Q: What is the target, and where on it does the binder sit?
A: The target is a Dabb family protein from Bacteroidota, and the sequence used here may be only one domain of it. Dabb is short for dimeric alpha-beta barrel, the fold that gives the family its name. The site combines two helical stretches, Q58 to Q66 and H70 to L79, with a strand running from T83 to E87 and loop residues V82 and D89. Its chemistry is mixed. V71, V74, W78, L79, F85 and L86 offer greasy surface, while D59, D62, D84, E87 and D89 bring negative charge. The binder is a minibinder of 87 residues, built from helices.
Target sequence: MVIFNLPYQEGSVEARTFLEDGTRILTAIPVVRNFQAFKQVSKKNDFQYGFSMVFANQDDYDIYNQHPDHVAFVQERWLKEVTDFLEIDLNRHH
Starting binder sequence: SEQVELVYFLLQIMSKEEQKAFLDWLSERGIIDEEEEEELRELLRSRDREDRREAAELLAEILEKSGYPTFREIKELFMEFMEELNQ

Q: How are the effects known?
A: They are computed, not measured: a model predicts each complex, and each effect comes from comparing the predicted interfaces. Whether any of these designs really binds is unknown.

Q: The first design carries E2H/F71R, one substitution in binder helix 1 and one in helix 5. The starting binder has no confidently predicted placement on the target, so the old contacts of E2 and F71 cannot be described. What does the pair do?
A: It is predicted to be beneficial, and it becomes the best design so far. The binder now has a confident placement. H2 lightly touches target residues F47 and D84, and the side chain of R71 hydrogen-bonds to the backbone of T83. Arginine's polar, charged end probably suits that spot better than a greasy ring, but the two substitutions came together and neither can be given the credit.

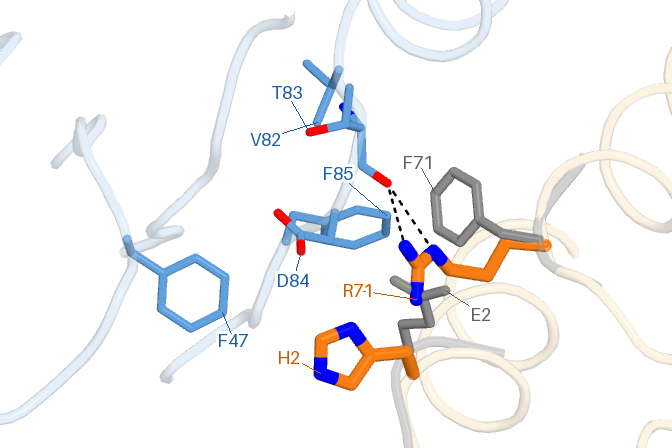
Close-up of F71R and E2H, with the old side chains in gray, the new ones in orange and target residues F47, V82, T83, D84 and F85 in blue. These views use one predicted model apiece and draw its polar contacts as dashes; the description keeps to bonds found in a majority of the models.

Q: Next comes Q12H/R71H. In the best design so far, Q12 in helix 1 lightly touches target residues Y61, N65 and Q66, and R71 holds its hydrogen bond to the backbone of T83. Can histidine serve at both positions?
A: This design is predicted to bind worse, so the best design so far stays as it was. The model no longer finds a placement it is confident in, which leaves no new contacts to describe. Histidine is shorter than arginine and may not reach T83, though the change at Q12 could matter as much.

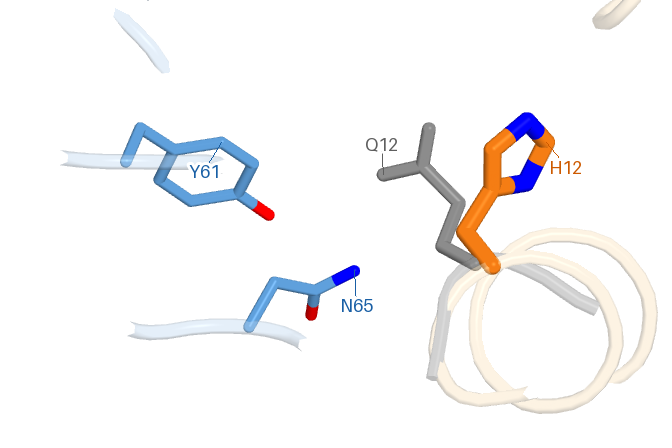
Close-up of Q12H, with target residues Y61 and N65.

Q: What of M14I/M79S? M14 sits in a binder loop and lightly touches target Q66, while M79 in helix 5 makes light contact with Q75 and L79.
A: The predicted effect is negative, and neither substitution is kept. Confidence in the placement is lost again. Serine is small and polar, so it probably gives up greasy surface near L79, but the design does not separate that loss from the change at M14.

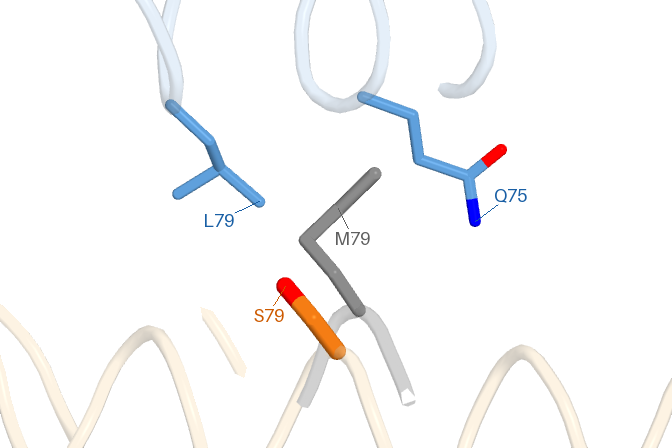
Close-up of M79S, with target residues Q75 and L79.

Q: K75H is a single substitution in helix 5. K75 lies against target L79, and its side chain hydrogen-bonds to the backbone of V82. Does histidine keep that role?
A: The modelled interface deteriorates, and K75 remains. No confident placement is left. Because nothing else changed, the effect belongs to this position. The likely reason is size: histidine is shorter than lysine and may not span the distance to V82.

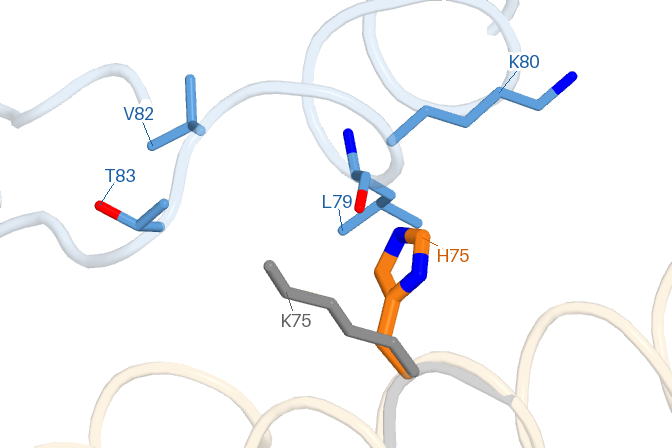
Close-up of K75H, laid onto the earlier design's pose, with target residues L79, K80, V82 and T83.

Q: A60V/M79F pairs a substitution in helix 4, where A60 has no steady contact with the target, with one in helix 5, where M79 touches Q75 and L79 lightly. How does it compare?
A: It is predicted to be neutral, and the best design so far is not replaced. V60 still has no steady target contact. F79 rests more fully against Q75 and L79, as a large aromatic side chain can, yet this closer contact brings no predicted gain here.

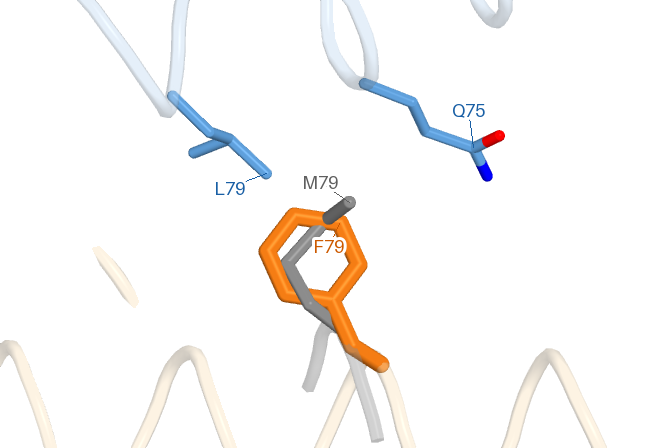
Close-up of M79F, with target residues Q75 and L79.

Q: M82K, also in helix 5, replaces a methionine that only grazes target Q75. What does a charged side chain do there?
A: Very little: the predicted effect is neutral, and M82 stays. K82 lies more closely against Q75. A polar partner such as glutamine probably accepts lysine about as readily as methionine, which would fit the even result.

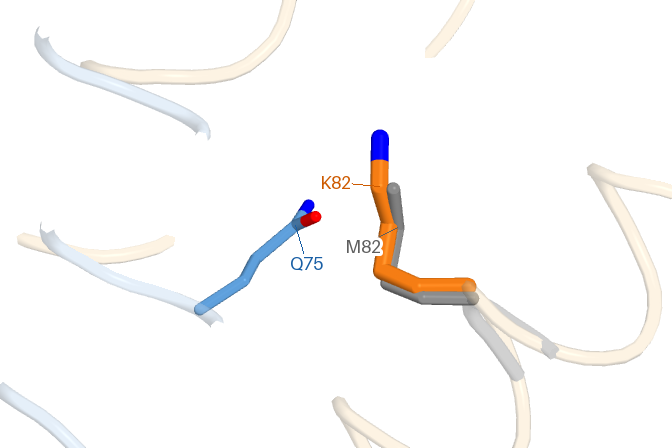
Close-up of M82K, with target residue Q75.

Q: E5R/I13V changes two positions in helix 1. E5 lies against target L86, and I13 against V74. What follows from reversing the charge at one and trimming the other?
A: Binding is predicted to weaken, and the best design so far is unchanged. The placement is no longer confident, so the new side chains cannot be assigned contacts. Valine is smaller than isoleucine and may fill the space by V74 less well, but the charge reversal at position 5 is an equally open explanation.

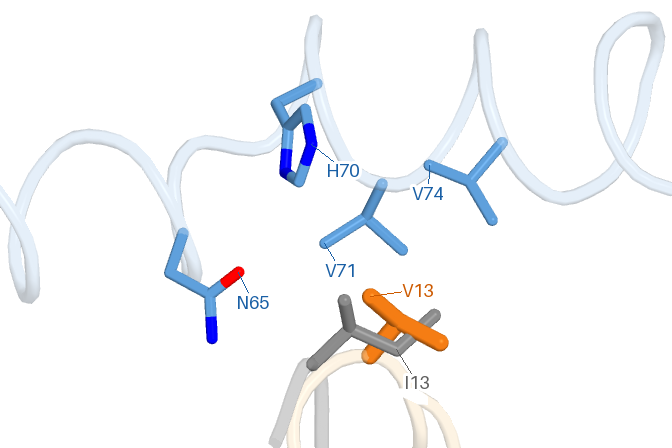
Close-up of I13V, with target residues N65, H70, V71 and V74.

Q: F9L stands alone. F9 in helix 1 is in contact with three greasy target residues, V74, W78 and F85. What happens when its ring gives way to leucine?
A: The predicted effect is strongly positive, and F9L is carried forward into a new best design so far. L9 keeps V74 and F85 but gives up W78. Elsewhere, E5 now reaches F85 and its side chain hydrogen-bonds to the backbone of E87, while Q12 lies against N65. In exchange, L6 loses F85 and K75 loses its bond to the backbone of V82. The smaller leucine probably lets helix 1 settle better against the target.

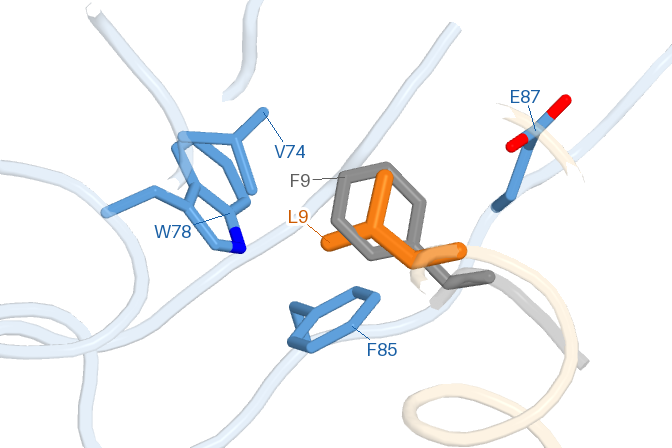
Close-up of F9L, with target residues V74, W78, F85 and E87.

Q: Now E5S/R49S. E5 touches target F85 and L86 and hydrogen-bonds to the backbone of E87. R49 in helix 4 lies against Y61 and forms a salt bridge with D89. Can serine stand in for both?
A: The design is predicted to bind about as well as before, so it does not displace the best design so far. S5 keeps all of E5's contacts, including the hydrogen bond. S49 only brushes Q58, and the salt bridge between binder R47 and target D59 also disappears. H2 gains F47 and L86, and L6 gains F85. These gains may offset the lost charge pairs.

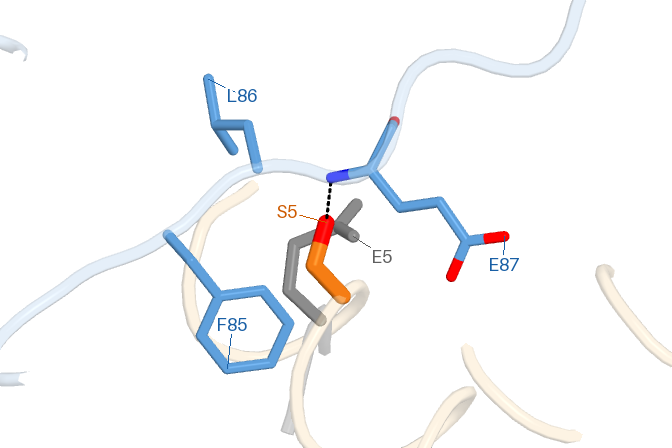
Close-up of E5S, with target residues F85, L86 and E87.

Q: E35K/R71M joins a position in helix 3 with no steady target contact to one in helix 5, where R71 hydrogen-bonds to the backbone of T83. What is the effect of giving up that arginine?
A: The modelled interface improves, and both substitutions are carried forward in the new best design so far. K35 still has no steady target contact, and M71 only lightly touches T83. The contacts therefore do not explain the gain, and it cannot be assigned to either substitution.

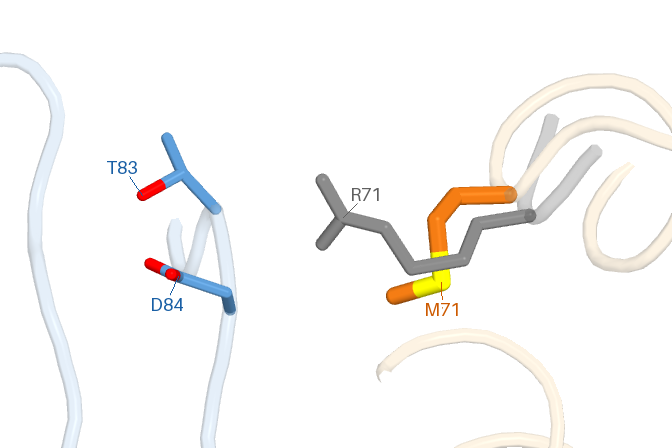
Close-up of R71M, with target residues T83 and D84.

Q: L10A/I13K alters two greasy residues of helix 1. L10 lies against target L79, and I13 against V74. How much depends on them?
A: A great deal, it seems: the pair is predicted to be strongly deleterious and is dropped. The model loses its confident placement. Alanine offers much less greasy surface than leucine, and lysine puts a charge beside V74. Either could account for the loss.

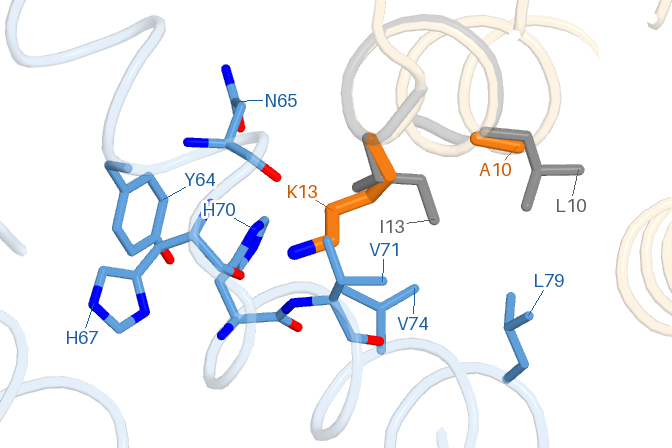
Close-up of I13K and L10A, laid onto the earlier design's pose, with target residues Y64, N65, H67, H70, V71, V74 and L79.

Q: Y8L/I13F returns to helix 1. Y8 lightly touches target Y61 and E87, and I13 again lies against V74. Does a larger greasy side chain do well at position 13?
A: This design is predicted to bind far worse, and the best design so far holds. Here too, no confident placement remains. Phenylalanine is bulkier than isoleucine and may not fit beside V74, though the loss of the tyrosine at position 8 cannot be ruled out as the cause.

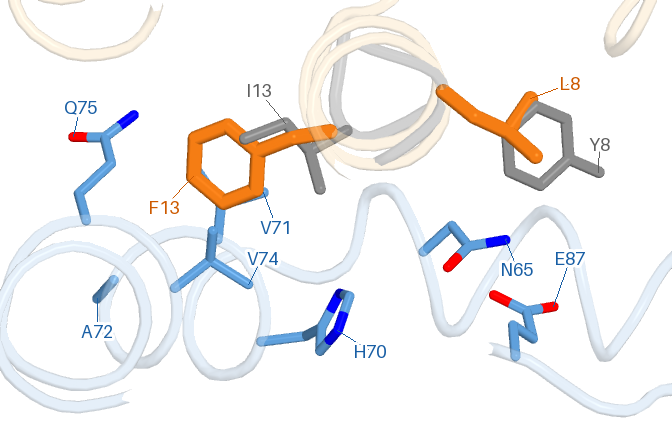
Close-up of I13F and Y8L, laid onto the earlier design's pose, with target residues N65, H70, V71, A72, V74, Q75 and E87.

Q: R52E/R53L removes two neighboring arginines from helix 4. R52 forms a salt bridge with target D62, while R53 only grazes E87. What does the interface lose?
A: The predicted effect is negative, and both arginines stay. E52 and L53 have no steady target contact. The backbone of Q12 gains a hydrogen bond to Q66, and the side chain of K75 gains one to the backbone of V82, but these do not make up the difference. Glutamate cannot pair with the like-charged D62, which is a probable part of the cost.

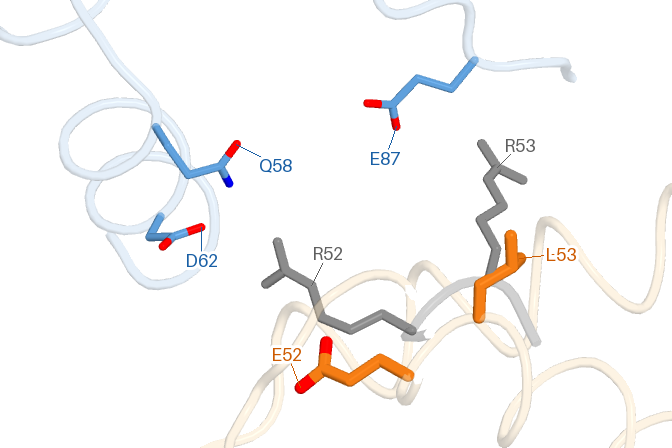
Close-up of R52E and R53L, with target residues Q58, D62 and E87.

Q: L6M/F78L swaps greasy for greasy in helices 1 and 5. L6 lightly touches target L79 and F85, and F78 lies against L79. Is one greasy side chain as good as another?
A: Not in this pair, which is predicted to weaken binding by a large margin and is not kept. M6 sits more closely against L79 and F85, but L78 has no steady target contact. There are gains elsewhere: I13 meets V71, M79 meets L79, and K75 bonds to the backbone of V82. Losing the large aromatic surface at position 78 is a plausible reason, although the pair does not isolate it.

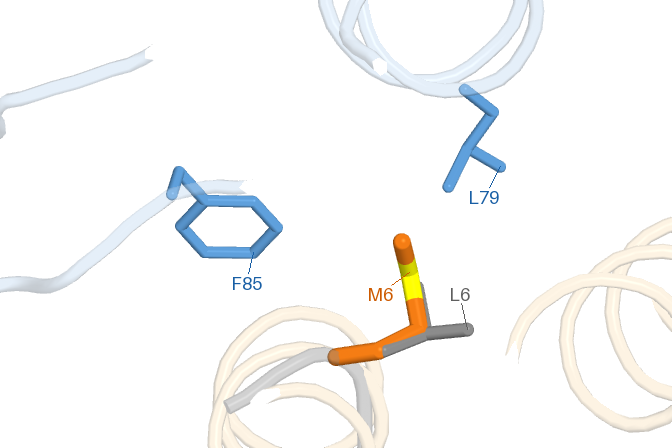
Close-up of L6M, with target residues L79 and F85.

Q: R72K is a like-for-like change of charge in helix 5, at a residue with no steady contact with the target. Does it register?
A: Hardly at all. The substitution is predicted to be neutral, and R72 stays. K72 has no steady target contact either, and the positive charge is kept, so an even result is unsurprising.

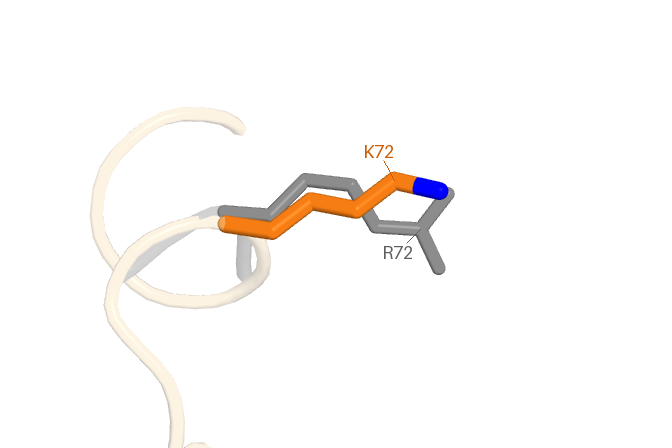
Close-up of R72K, where no target residue is close enough to be drawn.

Q: E5L/M14I tests greasy side chains at two positions. E5 touches target F85 and L86 and hydrogen-bonds to the backbone of E87. M14, in its loop, hydrogen-bonds to Q66 through its own backbone. What changes?
A: The modelled interface deteriorates sharply, and the best design so far is left as it was. L5 still lies against F85 and L86 but has lost the hydrogen bond, as a side chain with no polar group must. I14 keeps its backbone bond to Q66. R49 loses Y61 and R52 loses its salt bridge with D62, while L6 and M71 gain F85 and the backbone of Q12 gains Q66. The lost polar contacts may explain the drop, but the share of each substitution is unknown.

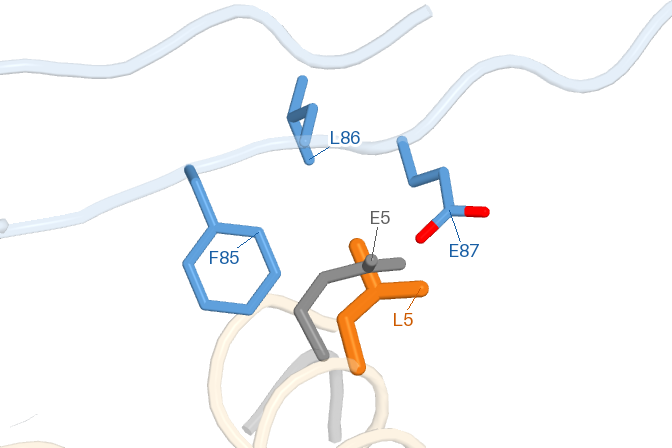
Close-up of E5L, with target residues F85, L86 and E87.

Q: Q12E is a single substitution in helix 1. Q12 hydrogen-bonds to target Y61 and lies against N65. The new side chain is nearly the same size but carries a negative charge. Does that matter?
A: It does: the design is predicted to bind worse, and Q12 is retained. E12 still lies against N65, and its backbone bonds to Q66, but its charge now sits close to that of D62. E5 also comes close to the like-charged E87, while K75 regains the backbone of V82. Repulsion between like charges is the likely reason.

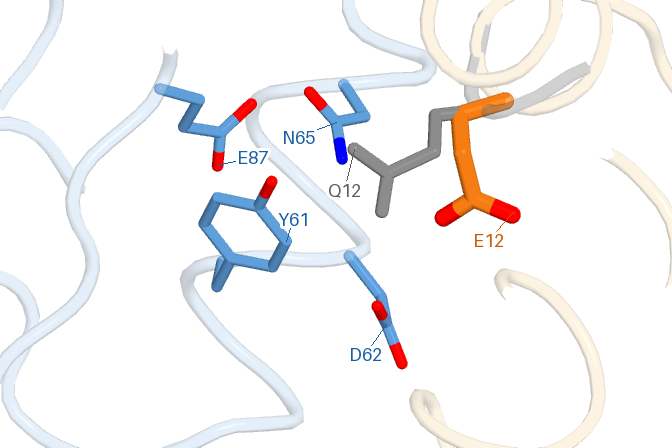
Close-up of Q12E, with target residues Y61, D62, N65 and E87.

Q: H2N/M79F combines the two ends of the binder's chain. H2 in helix 1 lies against target D84 and hydrogen-bonds to it, while M79 in helix 5 has no steady contact. How does this design compare?
A: It is predicted to be beneficial and becomes the best design so far. N2 touches D84 and F85 only lightly, while F79 now lies against L79. The added aromatic surface there may help, but M79F was neutral in its earlier pairing, on an earlier design, so the credit remains unsettled.

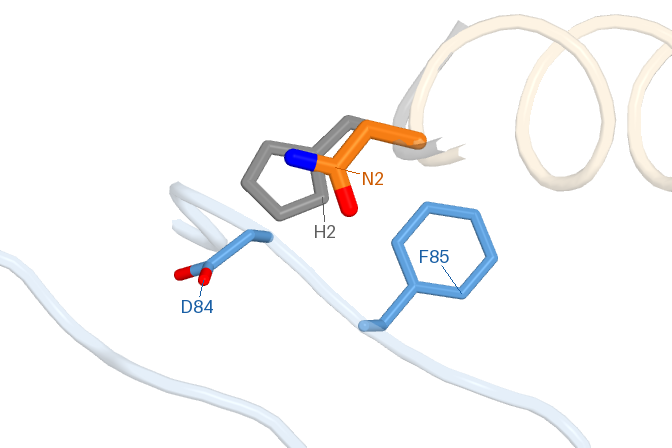
Close-up of H2N, with target residues D84 and F85.

Q: Which design is best overall?
A: It is this last one, which differs from the starting binder by E2N/F9L/E35K/F71M/M79F. It is predicted to bind far better than the start, with a confident interface.
Final binder sequence: SNQVELVYLLLQIMSKEEQKAFLDWLSERGIIDEKEEEELRELLRSRDREDRREAAELLAEILEKSGYPTMREIKELFFEFMEELNQ

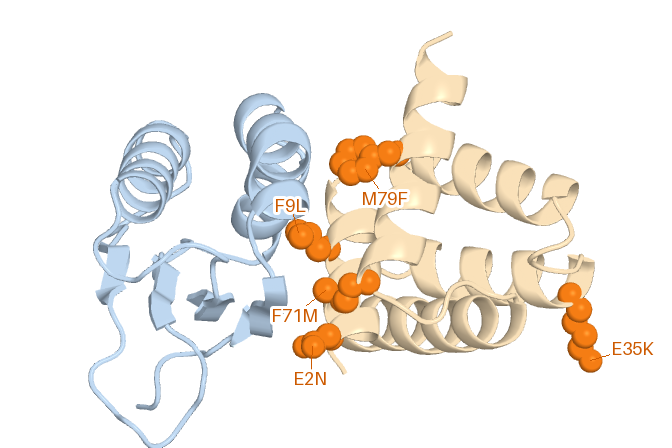
The whole final complex, with the target in pale blue, the binder in pale orange and the side chains that differ from the start shown as orange spheres.

Q: What does this target want from a binder?
A: The predictions favor a greasy core of moderate size on helix 1. Leucine at position 9, against V74 and F85, is the clearest case, since F9L was tried alone and gave a large gain. I13 lies against V74, and smaller, charged and bulkier replacements all accompanied losses, though always alongside another substitution. L10 probably matters too, against L79. On helix 5, F78 and F79 add aromatic surface by L79, with less certainty about what each contributes.

Around that core, the predictions favor specific polar side chains. K75 should stay a lysine, with its reach to the backbone of V82 and, in the final design, of L79 as well. Q12 should stay neutral, because a negative charge there comes close to D62. Position 5 seems to want a side chain that can hydrogen-bond to the backbone of E87: serine kept that bond in a neutral pair, while leucine lost it in a much worse one. Arginine suits the acidic patches, with R52 facing D62, R49 facing D89 and R47 facing D59, although losing R49 was tolerated in one pair.

What to avoid, then, is negative charge near D62, a charged side chain beside V74, and shortened side chains where reach or greasy surface is needed. Positions 72 and 82 appear tolerant of the changes tried, and position 71 gives no simple rule.